# Editing a minibinder against a bacterial nucleotidyltransferase domain

The target was a bacterial polymerase beta nucleotidyltransferase domain-containing protein, possibly just one domain of it. Its binding site combined a tyrosine-rich helix with neighboring strand and loop residues and a helix near the C-terminus.

Target sequence: MFAVSQKLLEICEKYKIGLVYLFGSQKENALKLLQGEKVVIDDPLADIDVGVVFLEDIEKIEKRYLLYADIYNELEDLFKPYKLDLVFLQENHSIFQLEALKGICVYSYSEEFKDSYEMQILRRAADFKYMYDKYIEEVLEKY

Starting minibinder, 88 residues long: MNRKEIIILYYVKRVRALTGNLTPFNIEKTLDEILEAKENGYDVYDELAAIKQSPELEKLGAQFPEVDAAFQERLAEAVELKAALENQ

This is the structural model for those sequences.
Amino acid sequence: MFAVSQKLLEICEKYKIGLVYLFGSQKENALKLLQGEKVVIDDPLADIDVGVVFLEDIEKIEKRYLLYADIYNELEDLFKPYKLDLVFLQENHSIFQLEALKGICVYSYSEEFKDSYEMQILRRAADFKYMYDKYIEEVLEKY
Amino acid sequence: MNRKEIIILYYVKRVRALTGNLTPFNIEKTLDEILEAKENGYDVYDELAAIKQSPELEKLGAQFPEVDAAFQERLAEAVELKAALENQ
Repeated sequence: MFAVSQKLLEICEKYKIGLVYLFGSQKENALKLLQGEKVVIDDPLADIDVGVVFLEDIEKIEKRYLLYADIYNELEDLFKPYKLDLVFLQENHSIFQLEALKGICVYSYSEEFKDSYEMQILRRAADFKYMYDKYIEEVLEKY
Repeated sequence: MNRKEIIILYYVKRVRALTGNLTPFNIEKTLDEILEAKENGYDVYDELAAIKQSPELEKLGAQFPEVDAAFQERLAEAVELKAALENQ
């Protein structure tokens, strides 16, 4: 497991976050920033992509737009001066979540939680591909 | 970023995630997200304009006129909800 900043641990505990992934093109630089290293990212359009998974079912979390703002403000300082792109992974399609899982997991509530989540997303991504393929076949049949 | 800007960013990101793959299924979900944002007092009008001008929507509507009609109907609902929220 990677060393994580104490501030990240406090944020995860406060907001009941079970997993944090760094993904996208800057994931290695984002990890260095969390470890207290100074980095220079030459790409002026670079974003720091951070995905979070909550311990609770996303459907039970009310007023998520307020929660997003709270978490964004607290995480933002960890990655300055670079722009934060915060994602609640559970709100996204399984295909997007699968791409985020290819990143770097920098926080896990437990190995069991992480393994259970990743297995679930793999299963849902496979189911989605099947349903999407059937839908496209139905659309093509109307021609 | 201030709190209001972050919340607008949240809704913009959700709408953009759906509009990147406009299918009949995703059109309804996209419009629901736009309406939810407007009900909560947050303006995503630039993203709404982008949806209306989307090449993907134009292509889909040309092939499936019922999809275009459903999208226009839901879009009209979003505009009316916006007007209602602005009166407050």

The binder's first helix made most of the starting contacts. Its I6, I7, L9, Y10 and Y11 lay along a surface formed by target Y65, Y68, A69 and Y72, while its R3, K13 and R14 formed salt bridges with target D70, D85 and E91, respectively. All structures and binding effects described here were computed, not measured.

## Mutant 1: R14Y

After R14Y, the predicted interface was less stable than the starting design's. Binder R14, in helix 1, had paired with target E91 while sitting near the like-charged target R64. Tyrosine removed both the attraction and the possible repulsion, perhaps a poor trade in this sequence, but the mutant could not be placed reliably on the target.

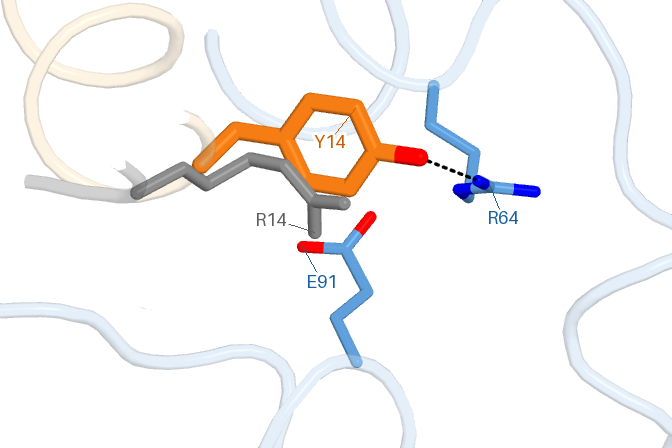
R14Y, with the old side chain in gray, the new one in orange, and target R64 and E91 in blue. Each close-up shows one of several predicted models, with close polar atoms joined by dashes; the description keeps to bonds found in a majority of the models.

## Mutant 2: P24V/D43E/Q63E

With P24V/D43E/Q63E, predicted binding weakened. These binder positions, in a loop, helix 2 and helix 3 respectively, had made no lasting contact with the target, and the mutant's placement was uncertain. The contacts did not explain the loss.

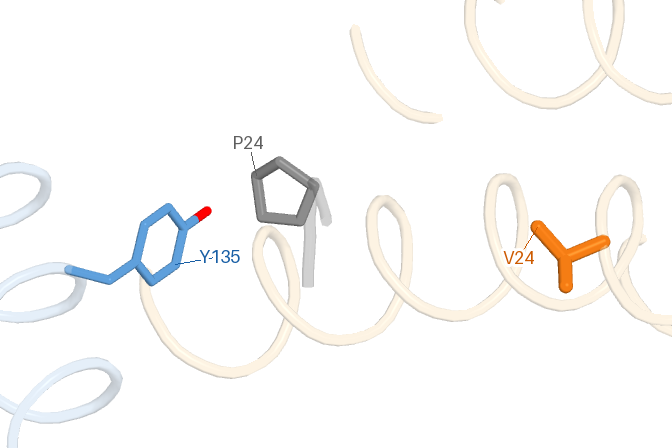
P24V near target Y135, with the mutant laid onto the earlier design's pose.

## Mutant 3: R14Y/N40Q

Here was the deal with R14Y/N40Q: it was predicted to bind worse. Binder R14 again gave up the charge that paired with target E91, while N40, which had rested against target Y65 from helix 2, grew by one carbon. No dependable binding geometry emerged, so the longer amide offered no apparent rescue.

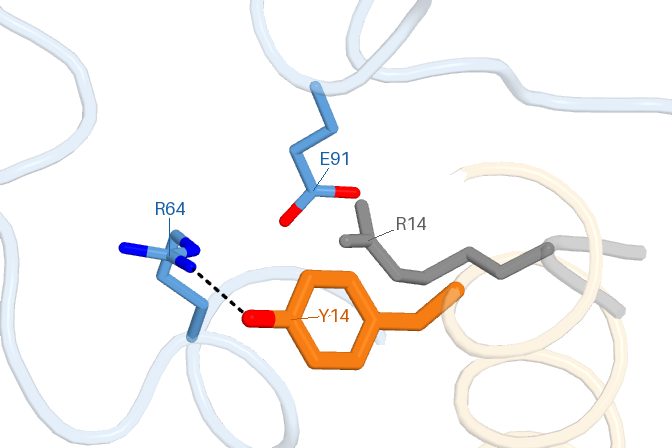
R14Y beside target R64 and E91.

## Mutant 4: I8L/G20E

I8L/G20E made the design a more potent binder in the predictions. Both edits fell in helix 1, and neither position consistently touched the target before or after. Leucine and glutamate generally favor helices more than isoleucine and glycine do, so the pair may have steadied the main binding helix. This became the running best.

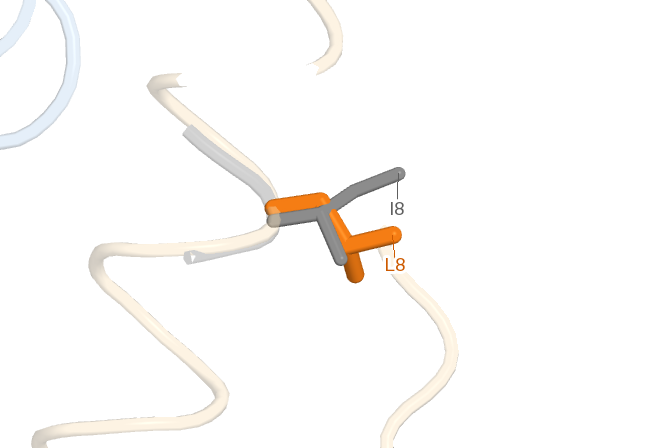
I8L, with no target residue close enough to draw.

## Mutant 5: Q63E

The modelled interface after Q63E was less stable. Binder Q63, in helix 3, had grazed target V139, whereas glutamate made no persistent contact. Elsewhere, binder R14 lost a hydrogen bond to the backbone of target E91. A negative charge may have suited the hydrophobic valine's surroundings less well than a neutral amide.

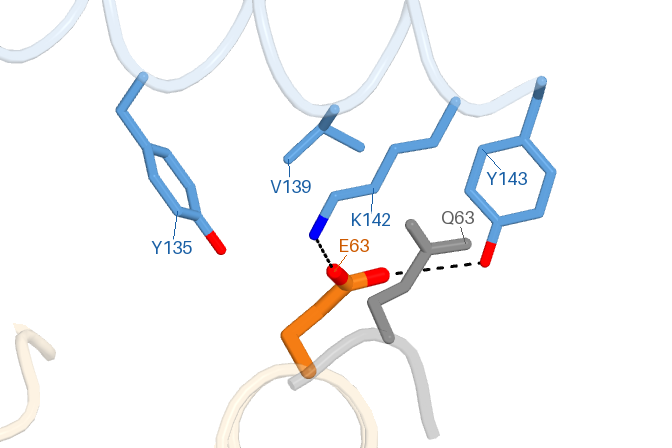
Q63E with target Y135, V139, K142 and Y143.

## Mutant 6: T23N/N40Q/Q63E

With T23N/N40Q/Q63E, computed binding weakened sharply. In the running best, binder N40 both leaned on and hydrogen-bonded to target Y65, binder Q63 brushed target V139, and the binder's loop residue T23 had no regular partner. Lengthening N40 may have spoiled that hydrogen bond and added to the cost of Q63E, but the new contacts were too uncertain to tell.

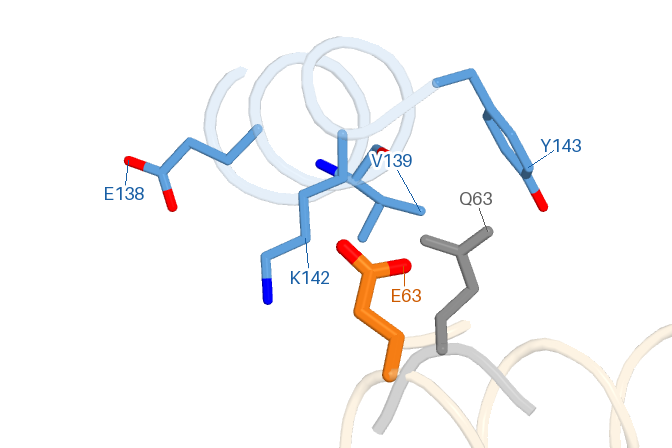
Q63E near target E138, V139, K142 and Y143, with the mutant overlaid on the earlier design's pose.

## Mutant 7: I34F/D43E/L48Y

The I34F/D43E/L48Y mutant was expected to bind far worse. All three positions lay in binder helix 2 without steadily engaging the target, and the mutant found no convincing fit. Adding two aromatic rings could have disturbed the binder's own packing, though the interface contacts gave no explanation.

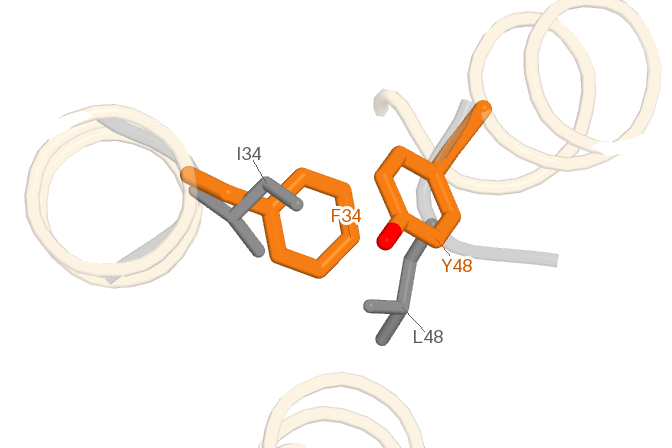
I34F and L48Y, with no target residue near enough to show.

## Mutant 8: I6F/L60M/Q63Y

I6F/L60M/Q63Y left predicted binding far less potent than the running best's, with no reliable placement. Binder I6 had nestled among target Y68, A69 and Y72, where a rigid phenyl ring may have been too bulky. In binder helix 3, L60 had lacked a steady partner and Q63 had only skimmed target V139, but those edits could also have contributed.

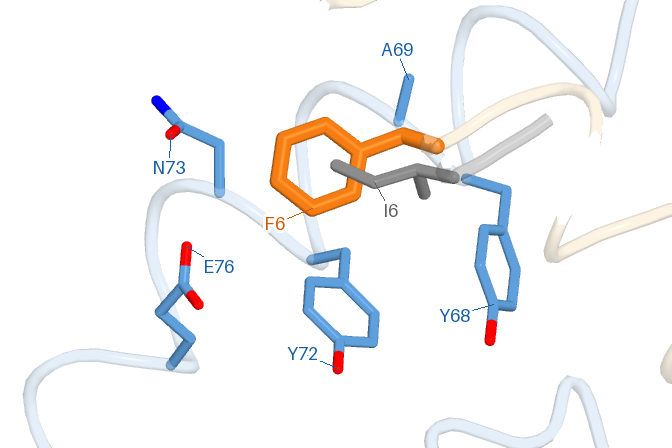
I6F with target Y68, A69, Y72, N73 and E76.

## Mutant 9: R14Y/K52E/P65E

After R14Y/K52E/P65E, the predicted interface was far more stable. Binder Y14 still lay against target E91, though without arginine's salt bridge and backbone hydrogen bond. The binder shifted: its Y10 gained a hydrogen bond to target R64, its A17 met target N92, and its N21 hydrogen-bonded to the backbone of target E91. In exchange, binder I7 left target A69 and binder N40 let go of target Y65.

Neither binder position 52, in a loop, nor 65, in helix 3, held a target contact before or after. Since R14Y alone had hurt the starting design, the gain probably depended on these companion edits or the earlier pair. Replacing proline, for instance, may have regularized helix 3. All three edits were carried forward.

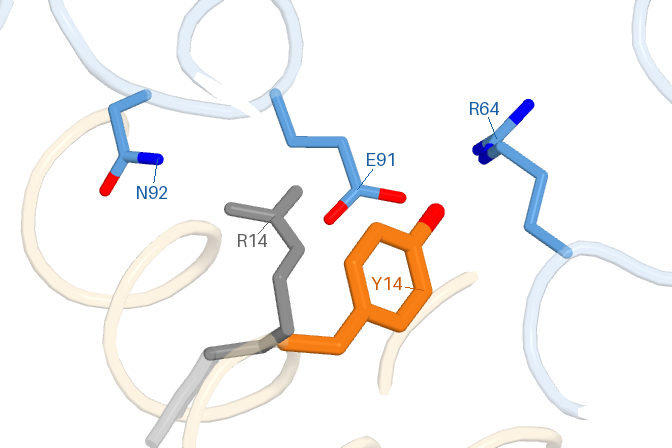
R14Y with target R64, E91 and N92.

## Mutant 10: M1W/P24V/Q88Y

With M1W/P24V/Q88Y, modelled binding fell steeply. All three were binder loop positions: M1 had rested on target Y72, P24 had come to lie against target Y135, and Q88 had lightly touched target E138, V139 and K142. Bulkier chain ends or a loop loosened by losing proline could have been responsible, but no trustworthy complex emerged to separate these ideas.

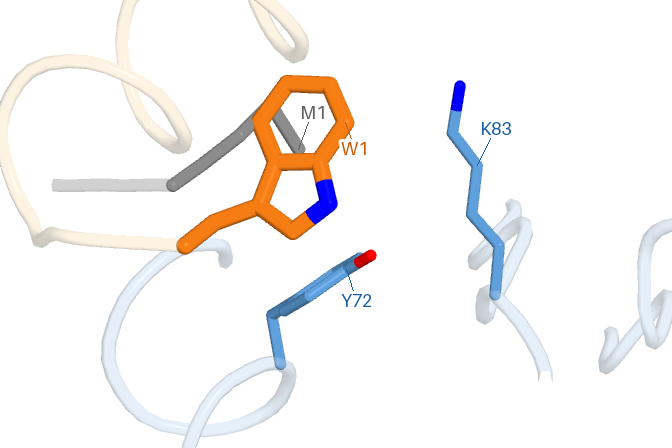
M1W beside target Y72 and K83.

## Mutant 11: Y11L/A84E

The verdict on Y11L/A84E was weaker predicted binding. Binder Y11 had packed against target Y65, and binder A84, in helix 3, had grazed target V139 and Y143. Neither replacement kept those contacts. Binder N40 returned to target Y65, but binder Y10 lost its hydrogen bond to target R64. Either removing an aromatic partner or placing charge near a hydrophobic patch might have hurt.

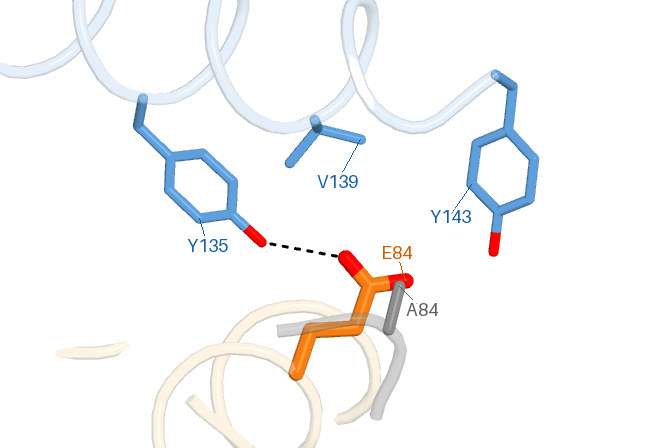
A84E near target Y135, V139 and Y143.

## Mutant 12: I34F

I34F raised predicted binding potency over the running best. Neither side chain at this helix 2 position kept contact with the target, so any benefit was presumably indirect, perhaps through tighter packing within the binder. That cast suspicion on D43E, L48Y or the combination in mutant 7, although the surrounding sequence had since changed. I34F joined the running best.

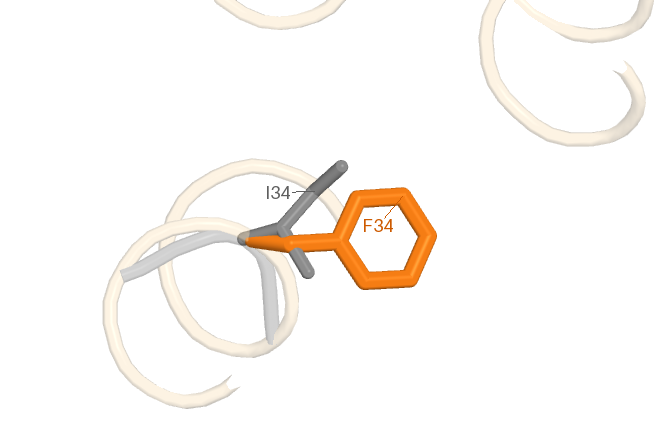
I34F, with no target residue within drawing range.

## Mutant 13: E5L/F25D/I27M

The computed interface after E5L/F25D/I27M was about as stable as before. Aspartate lost the contact that the binder's loop residue F25 had made with target Y135, while binder positions 5 and 27, in helices 1 and 2, stayed off the interface. Binder K13 and L81 also slipped off target L86 and V139, respectively. A new hydrogen bond from the binder's M1 backbone to target E76 may have partly compensated. The edits were not kept.

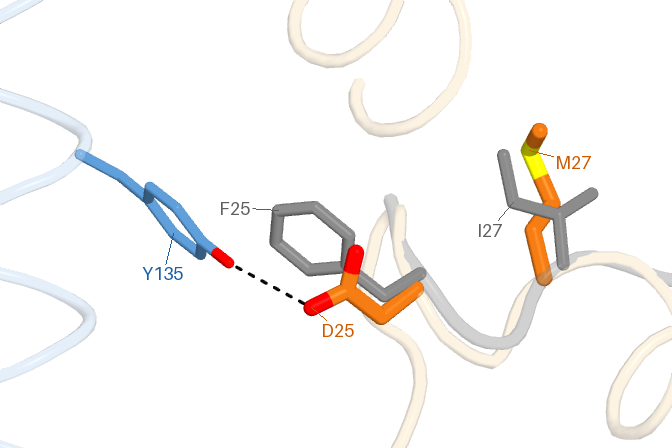
F25D and I27M with target Y135.

## Mutant 14: R3G

With R3G, predicted binding weakened. Binder R3, early in helix 1, had lain against target A69 and formed a salt bridge with target D70. Glycine only just reached the alanine, and binder Y10 lost its hydrogen bond to target R64. The missing charge pair was a likely cause, and glycine may also have frayed the helix.

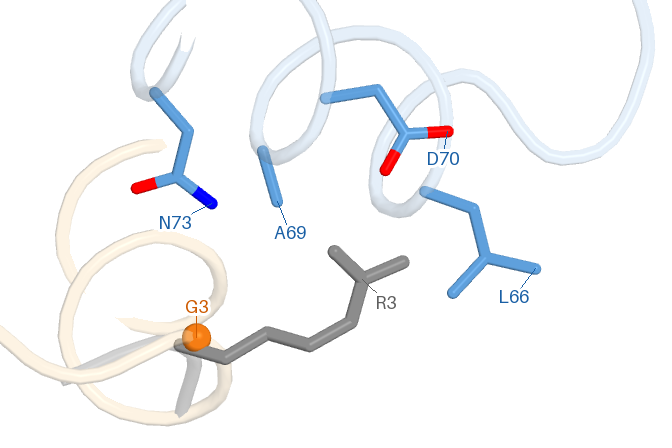
R3G with target L66, A69, D70 and N73.

## Mutant 15: K13F/E20H/Q88Y

As for K13F/E20H/Q88Y, it was predicted to bind far worse, and its position on the target was unresolved. Binder K13 had done two jobs, laying its carbon chain against target Y68 and L86 and pairing its charged tip with target D85. Phenylalanine could offer only the first kind of contact. Still, binder E20 had brushed target H93 and binder Q88 had rested on target K142, so the blame may have been shared.

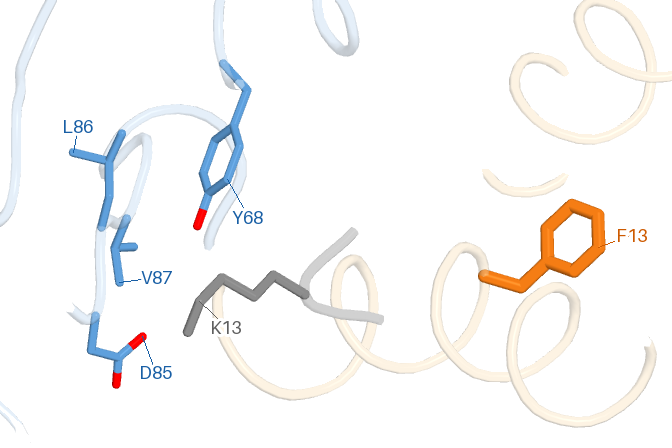
K13F near target Y68, D85, L86 and V87, with the mutant superimposed on the earlier design's pose.

## Mutant 16: Y10N/E20H

Y10N/E20H rendered the modelled binder far less potent than the running best. Binder Y10 had packed among target R64, Y65, Y68, F88 and E91, hydrogen-bonding to the arginine and glutamate. The smaller asparagine reached only the two tyrosines, while binder H20 made glancing contacts with target N92, H93 and F96, where glutamate had grazed just H93.

Binder L9 gained contact with target Y72, but binder K13 lost its packing against target Y68 and L86, and binder L81 left target V139. Losing the central ring seemed the likeliest cause, though neither edit was tested alone.

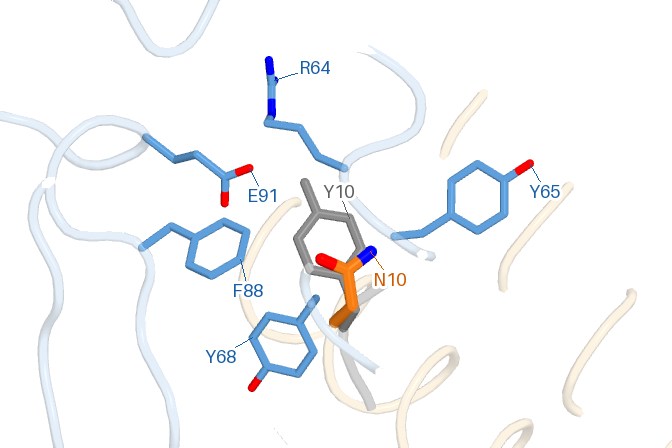
Y10N among target R64, Y65, Y68, F88 and E91.

## Mutant 17: I7F/Y10S/Y11S

After I7F/Y10S/Y11S, the predicted interface was much less stable, with no clear bound arrangement. All three binder residues had met target Y65 from helix 1. The serines were probably too small to replace two aromatic rings or reach binder Y10's hydrogen-bond partners, and phenylalanine's separate effect could not be judged.

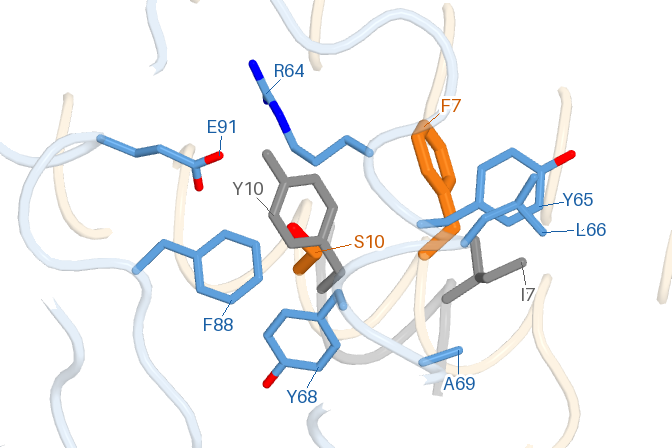
Y10S and I7F with target R64, Y65, L66, Y68, A69, F88 and E91.

## What this target wants from a binder

The overall best was mutant 12, which carried I8L/R14Y/G20E/I34F/K52E/P65E. Its interface was confidently modelled, and it was predicted to bind far better than the starting design.

Final sequence: MNRKEIILLYYVKYVRALTENLTPFNIEKTLDEFLEAKENGYDVYDELAAIEQSPELEKLGAQFEEVDAAFQERLAEAVELKAALENQ

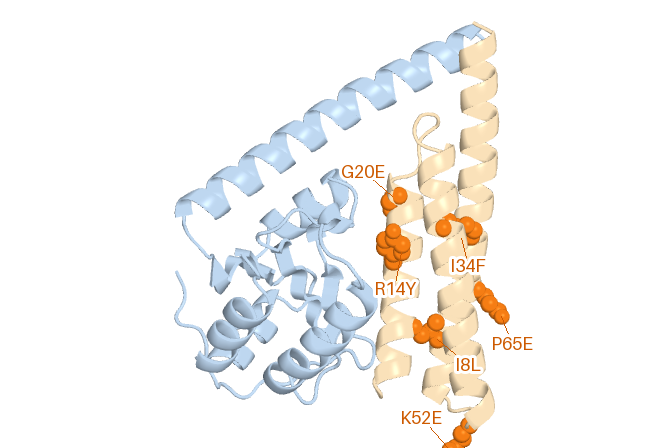
The final complex, with the target in pale blue, the binder in pale orange and side chains changed from the start as orange spheres.

The predictions favored an interface carried by binder helix 1 and centered on Y10, whose ring filled the space among target Y65, Y68 and F88 and which hydrogen-bonded to target R64 and E91. Around it, they favored keeping branched hydrophobic side chains at binder positions 6 and 7, an aromatic at 11, and long, positive side chains at 3 and 13 to meet target D70 and D85. Tyrosine at binder position 14 was favored only alongside other edits, in a shifted pose that brought binder A17 and N21 to the target's E91–H93 stretch.

At the edges, binder F25, L81, A84, L85 and Q88 covered target Y135, V139, K142 and Y143, and binder E56 paired with target K83. The F25 contact looked dispensable in the one combination tried. Gains also came from I8L/G20E and I34F, which made no steady target contact when introduced, suggesting that support for the binder's own fold mattered.

The predictions disfavored glycine at binder position 3 and glutamate at 63, each tested alone. They also went against combinations that shrank binder Y10 or Y11, lengthened N40, or put aromatic rings at positions 6 or 13 or at the chain ends, though no single edit in those could be assigned the blame.